Q: The target is cell division protein ZapA from Eikenella: MDSIDIFIDSYLDISFRAMTREGITDDDCDNLINSLSVVKGEYQDKDCIPKKLVNVFIDMLLYLWHCLEQQENIYNNIEQANKLKYLVNQLQYIASSMTAS

The starting nanobody, numbered sequentially along its chain, is: EVQLLESGGGLVQAGDSLRLSCAASGRTDSILVMGWFRQAPGKEREFVAAIGGHGGSSYYADSVKGRFTISRDNAKNTVYLQMNSLKPEDTAIYYCAAVTKFVYNYADDESAFGYWGQGTQVTVSS

Predicted structure:
């Protein structure tokens, strides 16, 4: 299982957990962030990104940002909102640094 | 397009077990979440359980925690609901459902699910 598949699996799992009333954990966030960091390390010197990774990037930050807004503004669940905010910021930084050059 | 077909329903006694199956066909690679809902006579459809893609995390309604187990066989594109210690209150039509694009609703909200099976009847007699 290559690093992109590991990242995609982690993303799909945390996305499902964000849909539950149990929410996401710090470990969920760390696992996803670390998995994307591994992908970045493998692709930082390459001039291309596989389509399956691009497909995830198109929706990932938008979806997670909306989850954050719902937790903060609709459900008033500040703990979950803070975890999602941290997650979105870290993922945006990694994805941006990976795709900018 | 995704098609879902439930099976395994039937008539059982209180305390018995049943296993429901939901076979998915069509564009099964697009399925992100599979879930089960149920509708008892005269009541609104309610959430039972859901499982993430690739057999990751599962999530249960409080009324079934500890008695029901959702599982997934990715090779067969099939989701199972193992129902143990059945009660008369579990009598309902059970519907399989799928999410193919993440939406902003919780997974216990039927609005999150875009594809539905036709349902299978489970009847638990006392």
């Amino acid at each position: 299982m290559d690093s992109i598949d590991i990242f995609i699996d982690s993303y799909l799992d945390i996305s499902f957990r964000a849909m539950t009333r149990e929410g996401i954990t710090d470990d969920d966030c760390d696992n996803l962030i670390n998995s994307l960091s591994v992908v970045k390390g493998e692709y930082q010197d390459k001039d291309c990104i596989p389509k399956k990774l691009v497909n995830v990037f198109i929706d990932m930050l938008l979806y997670l940002w909306h989850c954050l807004e719902q937790q903060e503004n609709i459900y008033n669940n500040i703990e979950q909102a803070n975890k999602l905010k941290y997650l979105v910021n870290q993922l945006q930084y990694i994805a941006s640094s990976m795709t900018a050059s | 397009e995704v098609q879902l077909l439930e099976s395994g329903g039937g008539l059982v006694q209180a305390g018995d077990s049943l296993r429901l199956s939901c076979a998915a066909s069509g564009r099964t690679d697009s399925i992100l979440v599979m879930g089960w809902f149920r509708q008892a006579p005269g009541k609104e459809r309610e959430f039972v359980a859901a499982i993430g893609g690739h057999g990751g995390s599962s999530y249960y309604a409080d009324s079934v925690k500890g008695r029901f187990t959702i599982s997934r066989d990715n090779a067969k594109n099939t989701v199972y609901l193992q129902m143990n210690s059945l009660k008369p209150e579990d009598t309902a039509i059970y519907y399989c459902a799928a999410v193919t694009k993440f939406v902003y609703n919780y997974a216990d909200d039927e609005s999150a699910f875009g594809y539905w099976g036709q349902g299978t009847q489970v009847t638990v007699s006392s």

A: All structures and changes in binding described here come from prediction, not measurement.

Q: What happens with S to T at position 58 and F to W at position 113 of the binder?

A: The pair is predicted to improve binding and becomes the parent sequence. The contacts don't explain why. Position 58, in CDR2, only grazes target F16 either way, and position 113, in CDR3, makes no lasting contact. Binder K65 even loses its salt bridge to target E22.

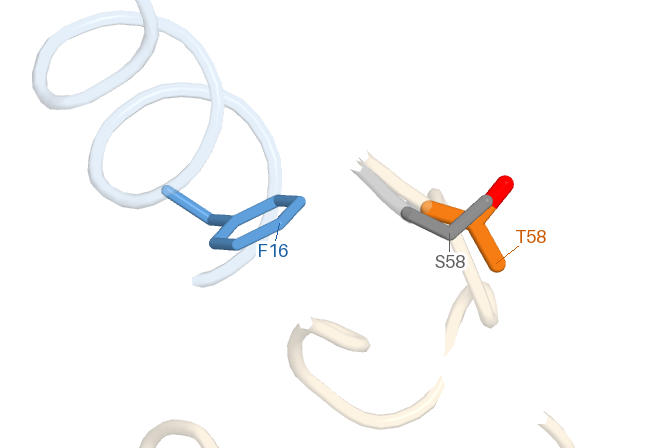
S to T at position 58 near target F16, with the old side chain gray, the new orange and target residues blue. Throughout, dashed lines are the polar contacts of just the one model drawn; a bond that most other predictions lack is treated as absent in the text.

Q: What about L to W at position 32 with Y to V at position 104?

A: This mutant scores level with the parent sequence and is not kept. In CDR1, the larger W32 rests against target L12, which leucine only brushed. In CDR3, V104 keeps target H66 and Q70 and adds C67, but gives up Y63 and a backbone hydrogen bond to Q70. Gains and losses may cancel.

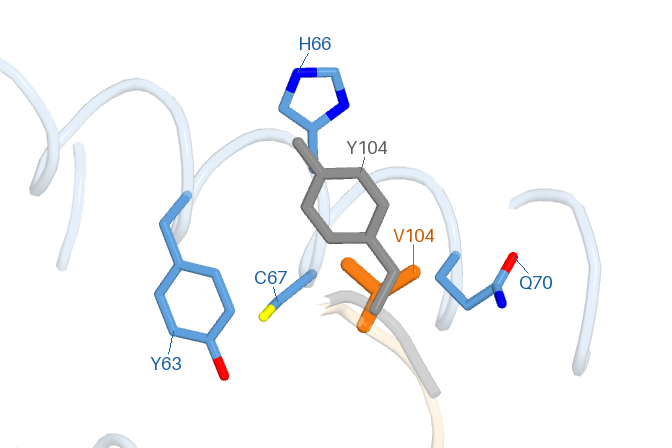
Y to V at position 104, with target Y63, H66, C67 and Q70.

Q: And Y to T at position 59 with Y to F at position 106?

A: It falls far behind in the prediction, and no reliable pose emerges. In the parent sequence, binder Y59 covers target F16, T20, R21 and E22 and hydrogen-bonds to the R21 backbone. Binder Y106 lies against target M19, T20, R21 and Y75 and hydrogen-bonds to Q71. Both hydrogen bonds may need the tyrosine hydroxyls, but the new contacts are unknown.

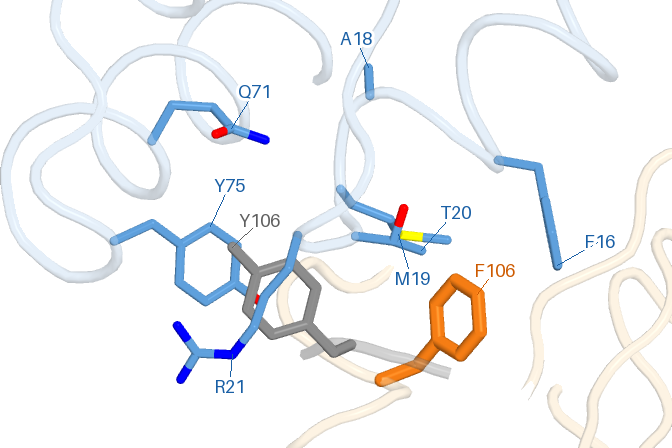
Y to F at position 106, with target F16, A18 to R21, Q71 and Y75.

Q: How does S to V at position 57 fare with Y to I at position 106?

A: It underperforms badly in silico and docks differently. V57 meets target D9, L12 and D13, but cannot make serine's side-chain hydrogen bond to D13. I106 touches only target F16, so the tyrosine's whole network is gone. Either loss could have displaced the binder.

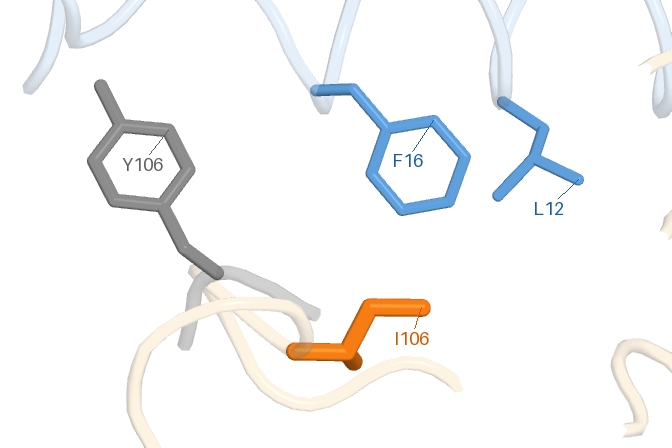
Y to I at position 106, with target L12 and F16 and the old binder overlaid on the new pose.

Q: What do I to T at position 51 and N to Y at position 105 do?

A: The mutant comes out ahead in the prediction and is the new parent sequence. Before and after, position 51 only skims target F16 and position 105 only skims target M19, while binder Y104 loses target Y63. The contacts leave the gain unexplained.

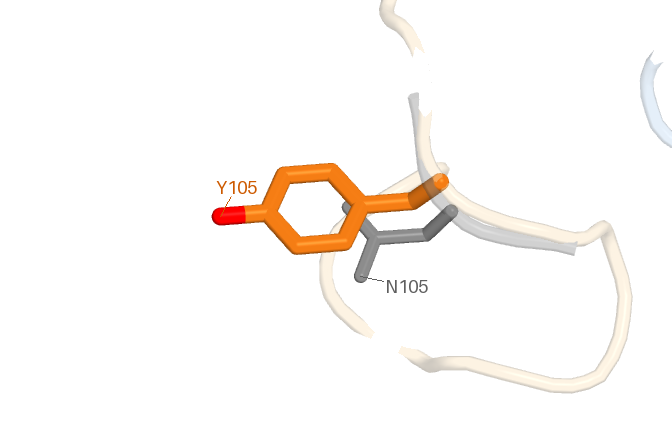
N to Y at position 105, with no target residue close enough to draw.

Q: What follows from Y to L at position 59 and Y to F at position 105?

A: They are predicted to impair binding severely. The pose shifts, L59 hardly reaches target T20, and F105 settles on target F16. Binder Y106 also lets go of target T20 and R21. Leucine's greasy side chain seems a poor substitute for a broad ring with a hydroxyl, though F105 may share the blame.

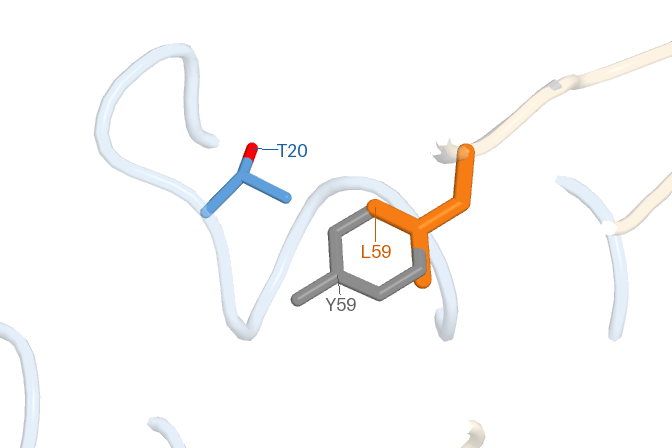
Y to L at position 59, with target T20 and the old binder overlaid on the new pose.

Q: What about G to D at position 52 and F to L at position 102?

A: This scores below the parent sequence. D52 presses on target F16 but brings a negative charge close to target D13. Binder F102 fitted among target L12, S15, M19 and Y63, whereas L102 loses L12 and M19 and picks up Y11. Repulsion and poorer hydrophobic filling are both plausible costs.

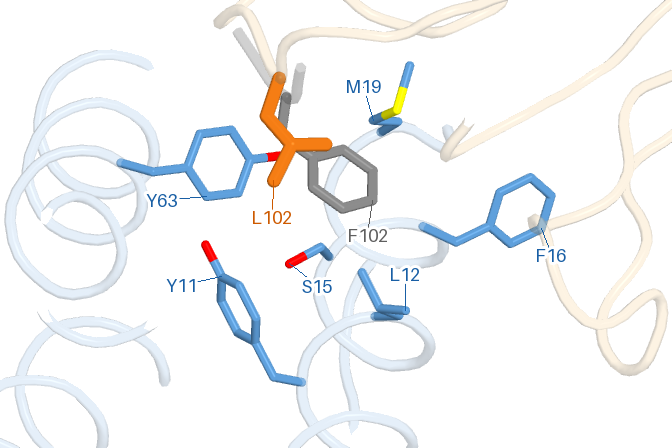
F to L at position 102, with target Y11, L12, S15, F16, M19 and Y63.

Q: And M to S at position 34 with T to V at position 51?

A: The mutant outperforms the parent sequence in silico and replaces it. Position 34 has no stable contact, and V51 still just brushes target F16. Nearby, binder H54 gains a backbone hydrogen bond to target D13, while binder S57 loses hydrogen bonds to target D13 and R17. The benefit may be indirect, perhaps through loop shape.

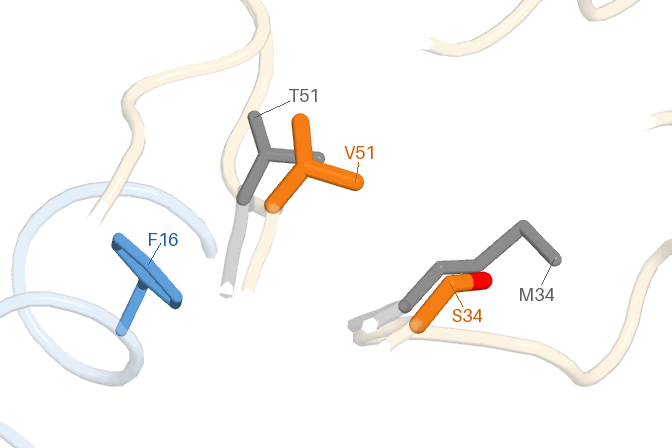
T to V at position 51 and M to S at position 34, with target F16.

Q: How do Y to F at position 105 and D to N at position 108 fare?

A: They score far below the parent sequence. Neutral N108 loses the salt bridge that aspartate made with target R21. F105 again lands on target F16 in a shifted pose, and binder H54 loses its hydrogen bonds to target D9 and D13. The charge pair probably matters, but both mutants with F105 have shifted.

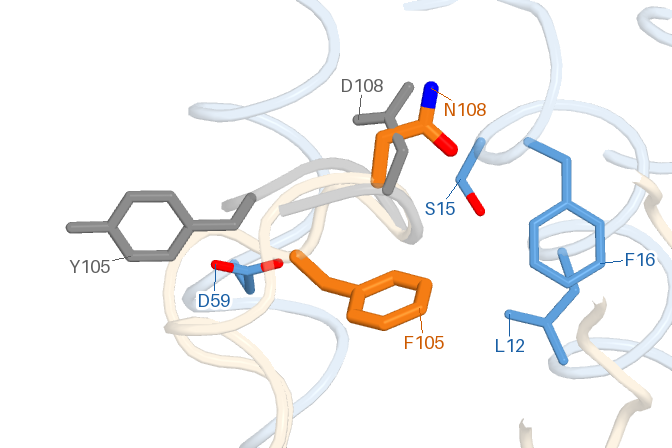
Y to F at position 105 and D to N at position 108, with target L12, S15, F16 and D59 and the old binder overlaid on the new pose.

Q: What about T to D at position 58 and Y to A at position 59?

A: The pair is predicted to impair binding. D58 stays peripheral, while tiny A59 retains only target T20 from the tyrosine's footprint. A new salt bridge between binder K101 and target D59 apparently does not compensate.

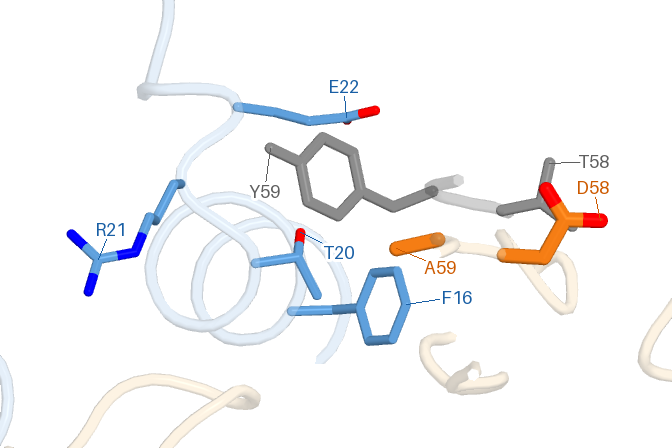
Y to A at position 59 and T to D at position 58, with target F16, T20, R21 and E22.

Q: What if G to D at position 52 comes with F to Q at position 102?

A: That comes out far behind in the prediction. D52 again sits by the like charge of target D13. Q102 hydrogen-bonds to target Y11 and keeps Y63, but leaves L12, S15 and M19. The drop exceeds that with L102, suggesting this patch prefers nonpolar side chains, although the parent sequences differ.

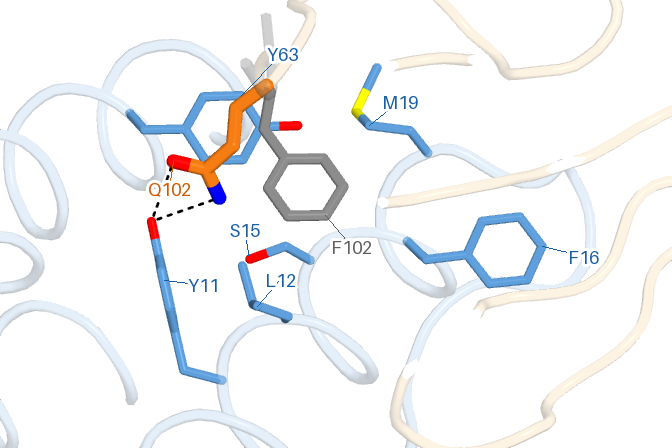
F to Q at position 102, with target Y11, L12, S15, F16, M19 and Y63.

Q: And G to E at position 52 with K to V at position 101?

A: In silico, it underperforms by a wide margin. E52 lies against target L12 and F16, and V101 against target D59. Despite these added contacts, binder H54 and Y59 lose their hydrogen bonds to target D13 and R21, respectively. A side chain at position 52 may crowd CDR2.

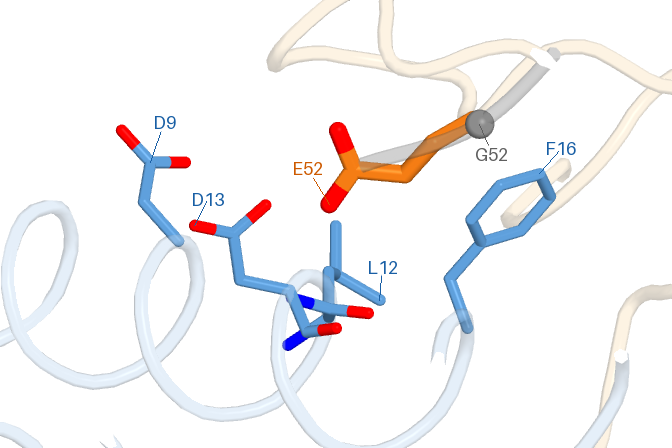
G to E at position 52, with target D9, L12, D13 and F16.

Q: What comes of G to Y at position 52 and Y to I at position 104?

A: A large loss of binding is predicted. Y52 leans on target D13 and F16, and binder H54 again loses its backbone hydrogen bond to D13. I104 keeps target H66 and exchanges packing on Q70 for a backbone hydrogen bond. With V104 apparently tolerated earlier, bulk at position 52 is the likelier cause.

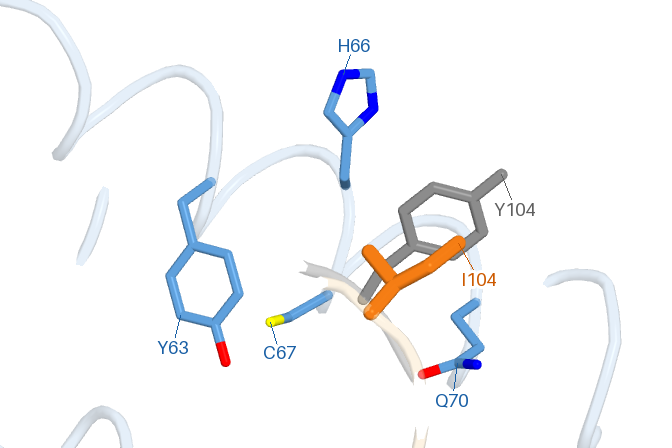
Y to I at position 104, with target Y63, H66, C67 and Q70.

Q: How about L to W at position 32 with Y to K at position 104?

A: It scores far below the parent sequence. K104 holds only target H66. W32 now spreads over target L12, S15, F16 and Y63 and hydrogen-bonds to the L12 backbone, but binder F102 loses target S15 and binder Y106 loses target M19. The tryptophan may intrude on established contacts, or lysine may suit its site poorly.

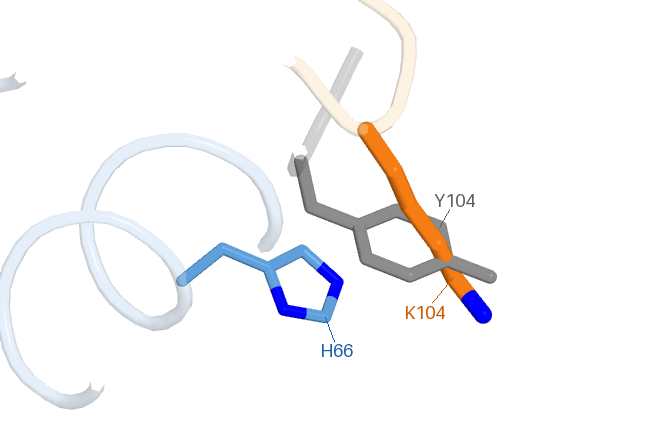
Y to K at position 104, with target H66 and the old binder overlaid on the new pose.

Q: What do V to I at position 33 and T to F at position 58 do?

A: The mutant comes out behind in the prediction. The longer I33 keeps target F16 and adds M19, while F58 remains marginal. Binder H54 loses its backbone hydrogen bond to target D13, so extra bulk may disturb the fit.

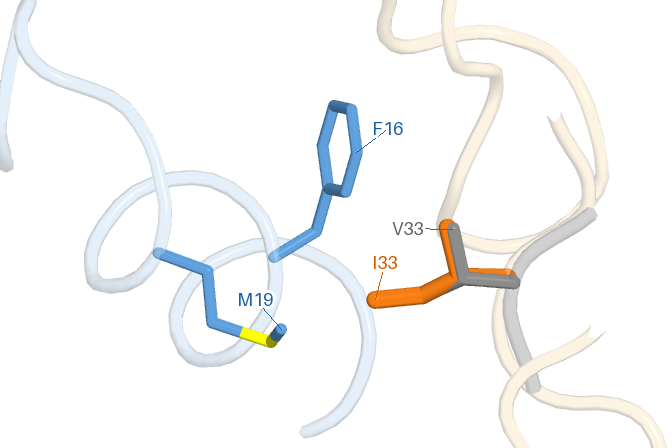
V to I at position 33, with target F16 and M19.

Q: And Y to N at position 59 with K to H at position 101?

A: This underperforms in silico. N59 touches target T20 and hydrogen-bonds to E22, but loses F16 and R21. H101 rests on target D59, which lysine only grazed. A small polar side chain seems unable to replace the ring's coverage.

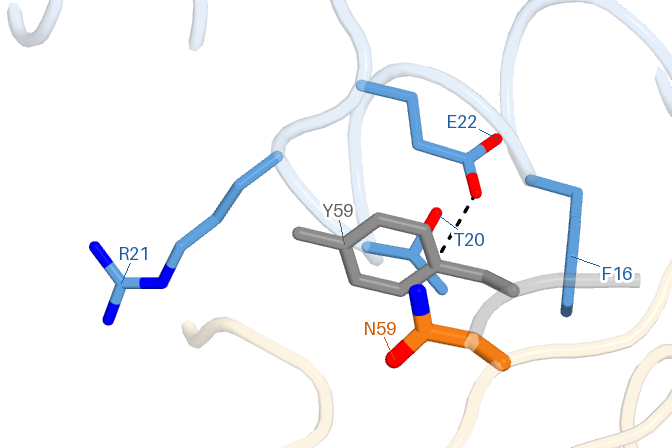
Y to N at position 59, with target F16, T20, R21 and E22.

Q: What about G to S at position 52 and Y to S at position 105?

A: Together they are predicted to impair binding. S105 only skims target M19 and Q70. S52 sits against target F16, and binder H54 once more loses its backbone hydrogen bond to target D13. Even serine may be too large here, though the second edit clouds that inference.

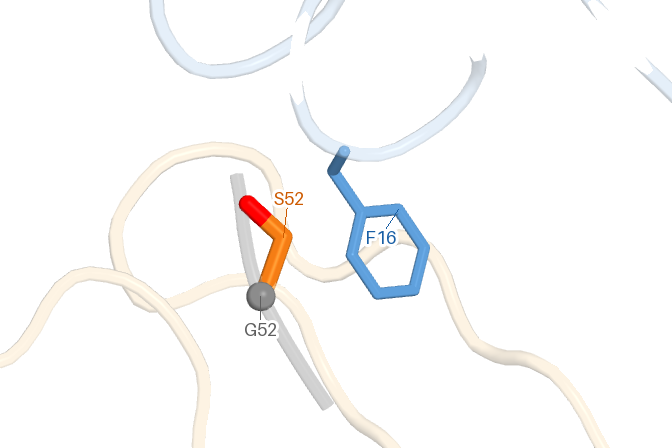
G to S at position 52, with target F16.

Q: How does Y to A at position 59 fare with F to S at position 102?

A: It lands far behind in the prediction. A59 keeps only target T20, and S102 trades all of phenylalanine's packing for a hydrogen bond to target D59. A59 cost less when paired with D58, which suggests that emptying the hydrophobic patch adds to the damage.

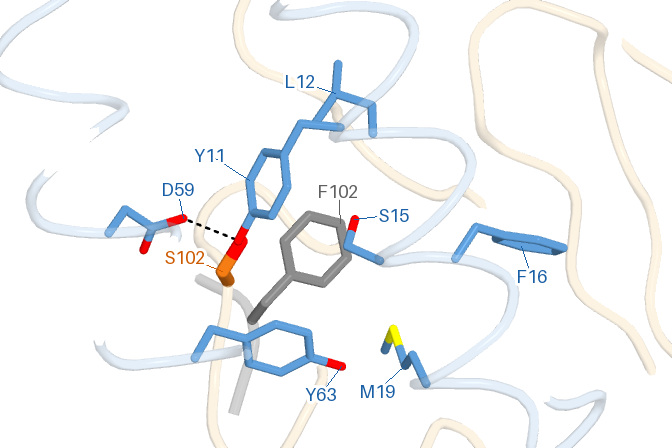
F to S at position 102, with target Y11, L12, S15, F16, M19, D59 and Y63.

Q: And Y to Q at position 104 with D to Y at position 108?

A: The mutant scores far below the parent sequence, and the pose shifts. Q104 leaves target H66 and Q70 for a backbone hydrogen bond to target D59. Y108 makes no lasting contact, forfeiting the salt bridge to target R21, which binder Y59 also releases. Losing this anchor may let the binder slide.

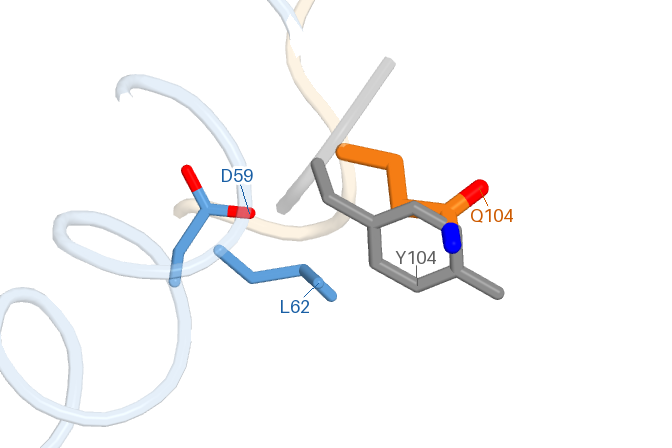
Y to Q at position 104, with target D59 and L62 and the old binder overlaid on the new pose.

Q: Which design is best overall?

A: The one carrying S34, V51, T58, Y105 and W113. It is predicted to bind far better than the start, with a confidently modelled interface, although none of these residues makes substantial target contact. Its sequence is: EVQLLESGGGLVQAGDSLRLSCAASGRTDSILVSGWFRQAPGKEREFVAAVGGHGGSTYYADSVKGRFTISRDNAKNTVYLQMNSLKPEDTAIYYCAAVTKFVYYYADDESAWGYWGQGTQVTVSS

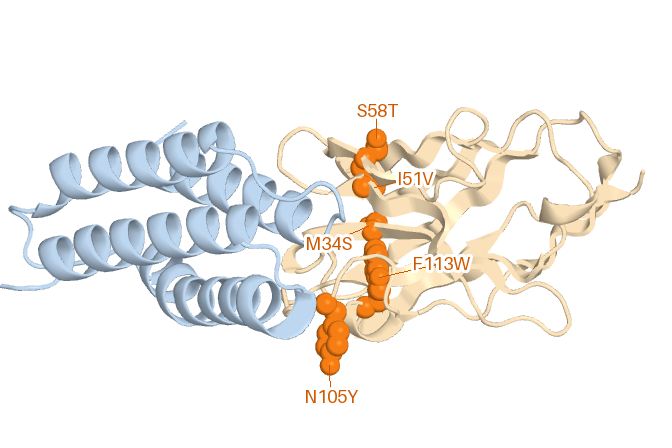
The final complex, with the target pale blue, the binder pale orange and changed side chains as orange spheres.

Q: What does this target want from a binder?

A: Edits came in pairs, so individual preferences are inferences. The predictions favor tyrosines at binder positions 59 and 106, packing and hydrogen-bonding around target T20 and R21, and an acidic D108 paired with R21. They favor phenylalanine at 102 against target L12, S15, M19 and Y63. Binder V33, A50 and S57 offer small side chains to target F16, H54 hydrogen-bonds to target D9 and D13, and A107 pairs its backbone with target M19. Position 104, against target H66 and Q70, suits tyrosine and possibly valine.

The predictions argue against replacing binder G52, especially with bulk or with acid near target D13, and against shrinking Y59, making 102 polar or removing the charge at 108. They favor keeping this core intact and varying the residues around it.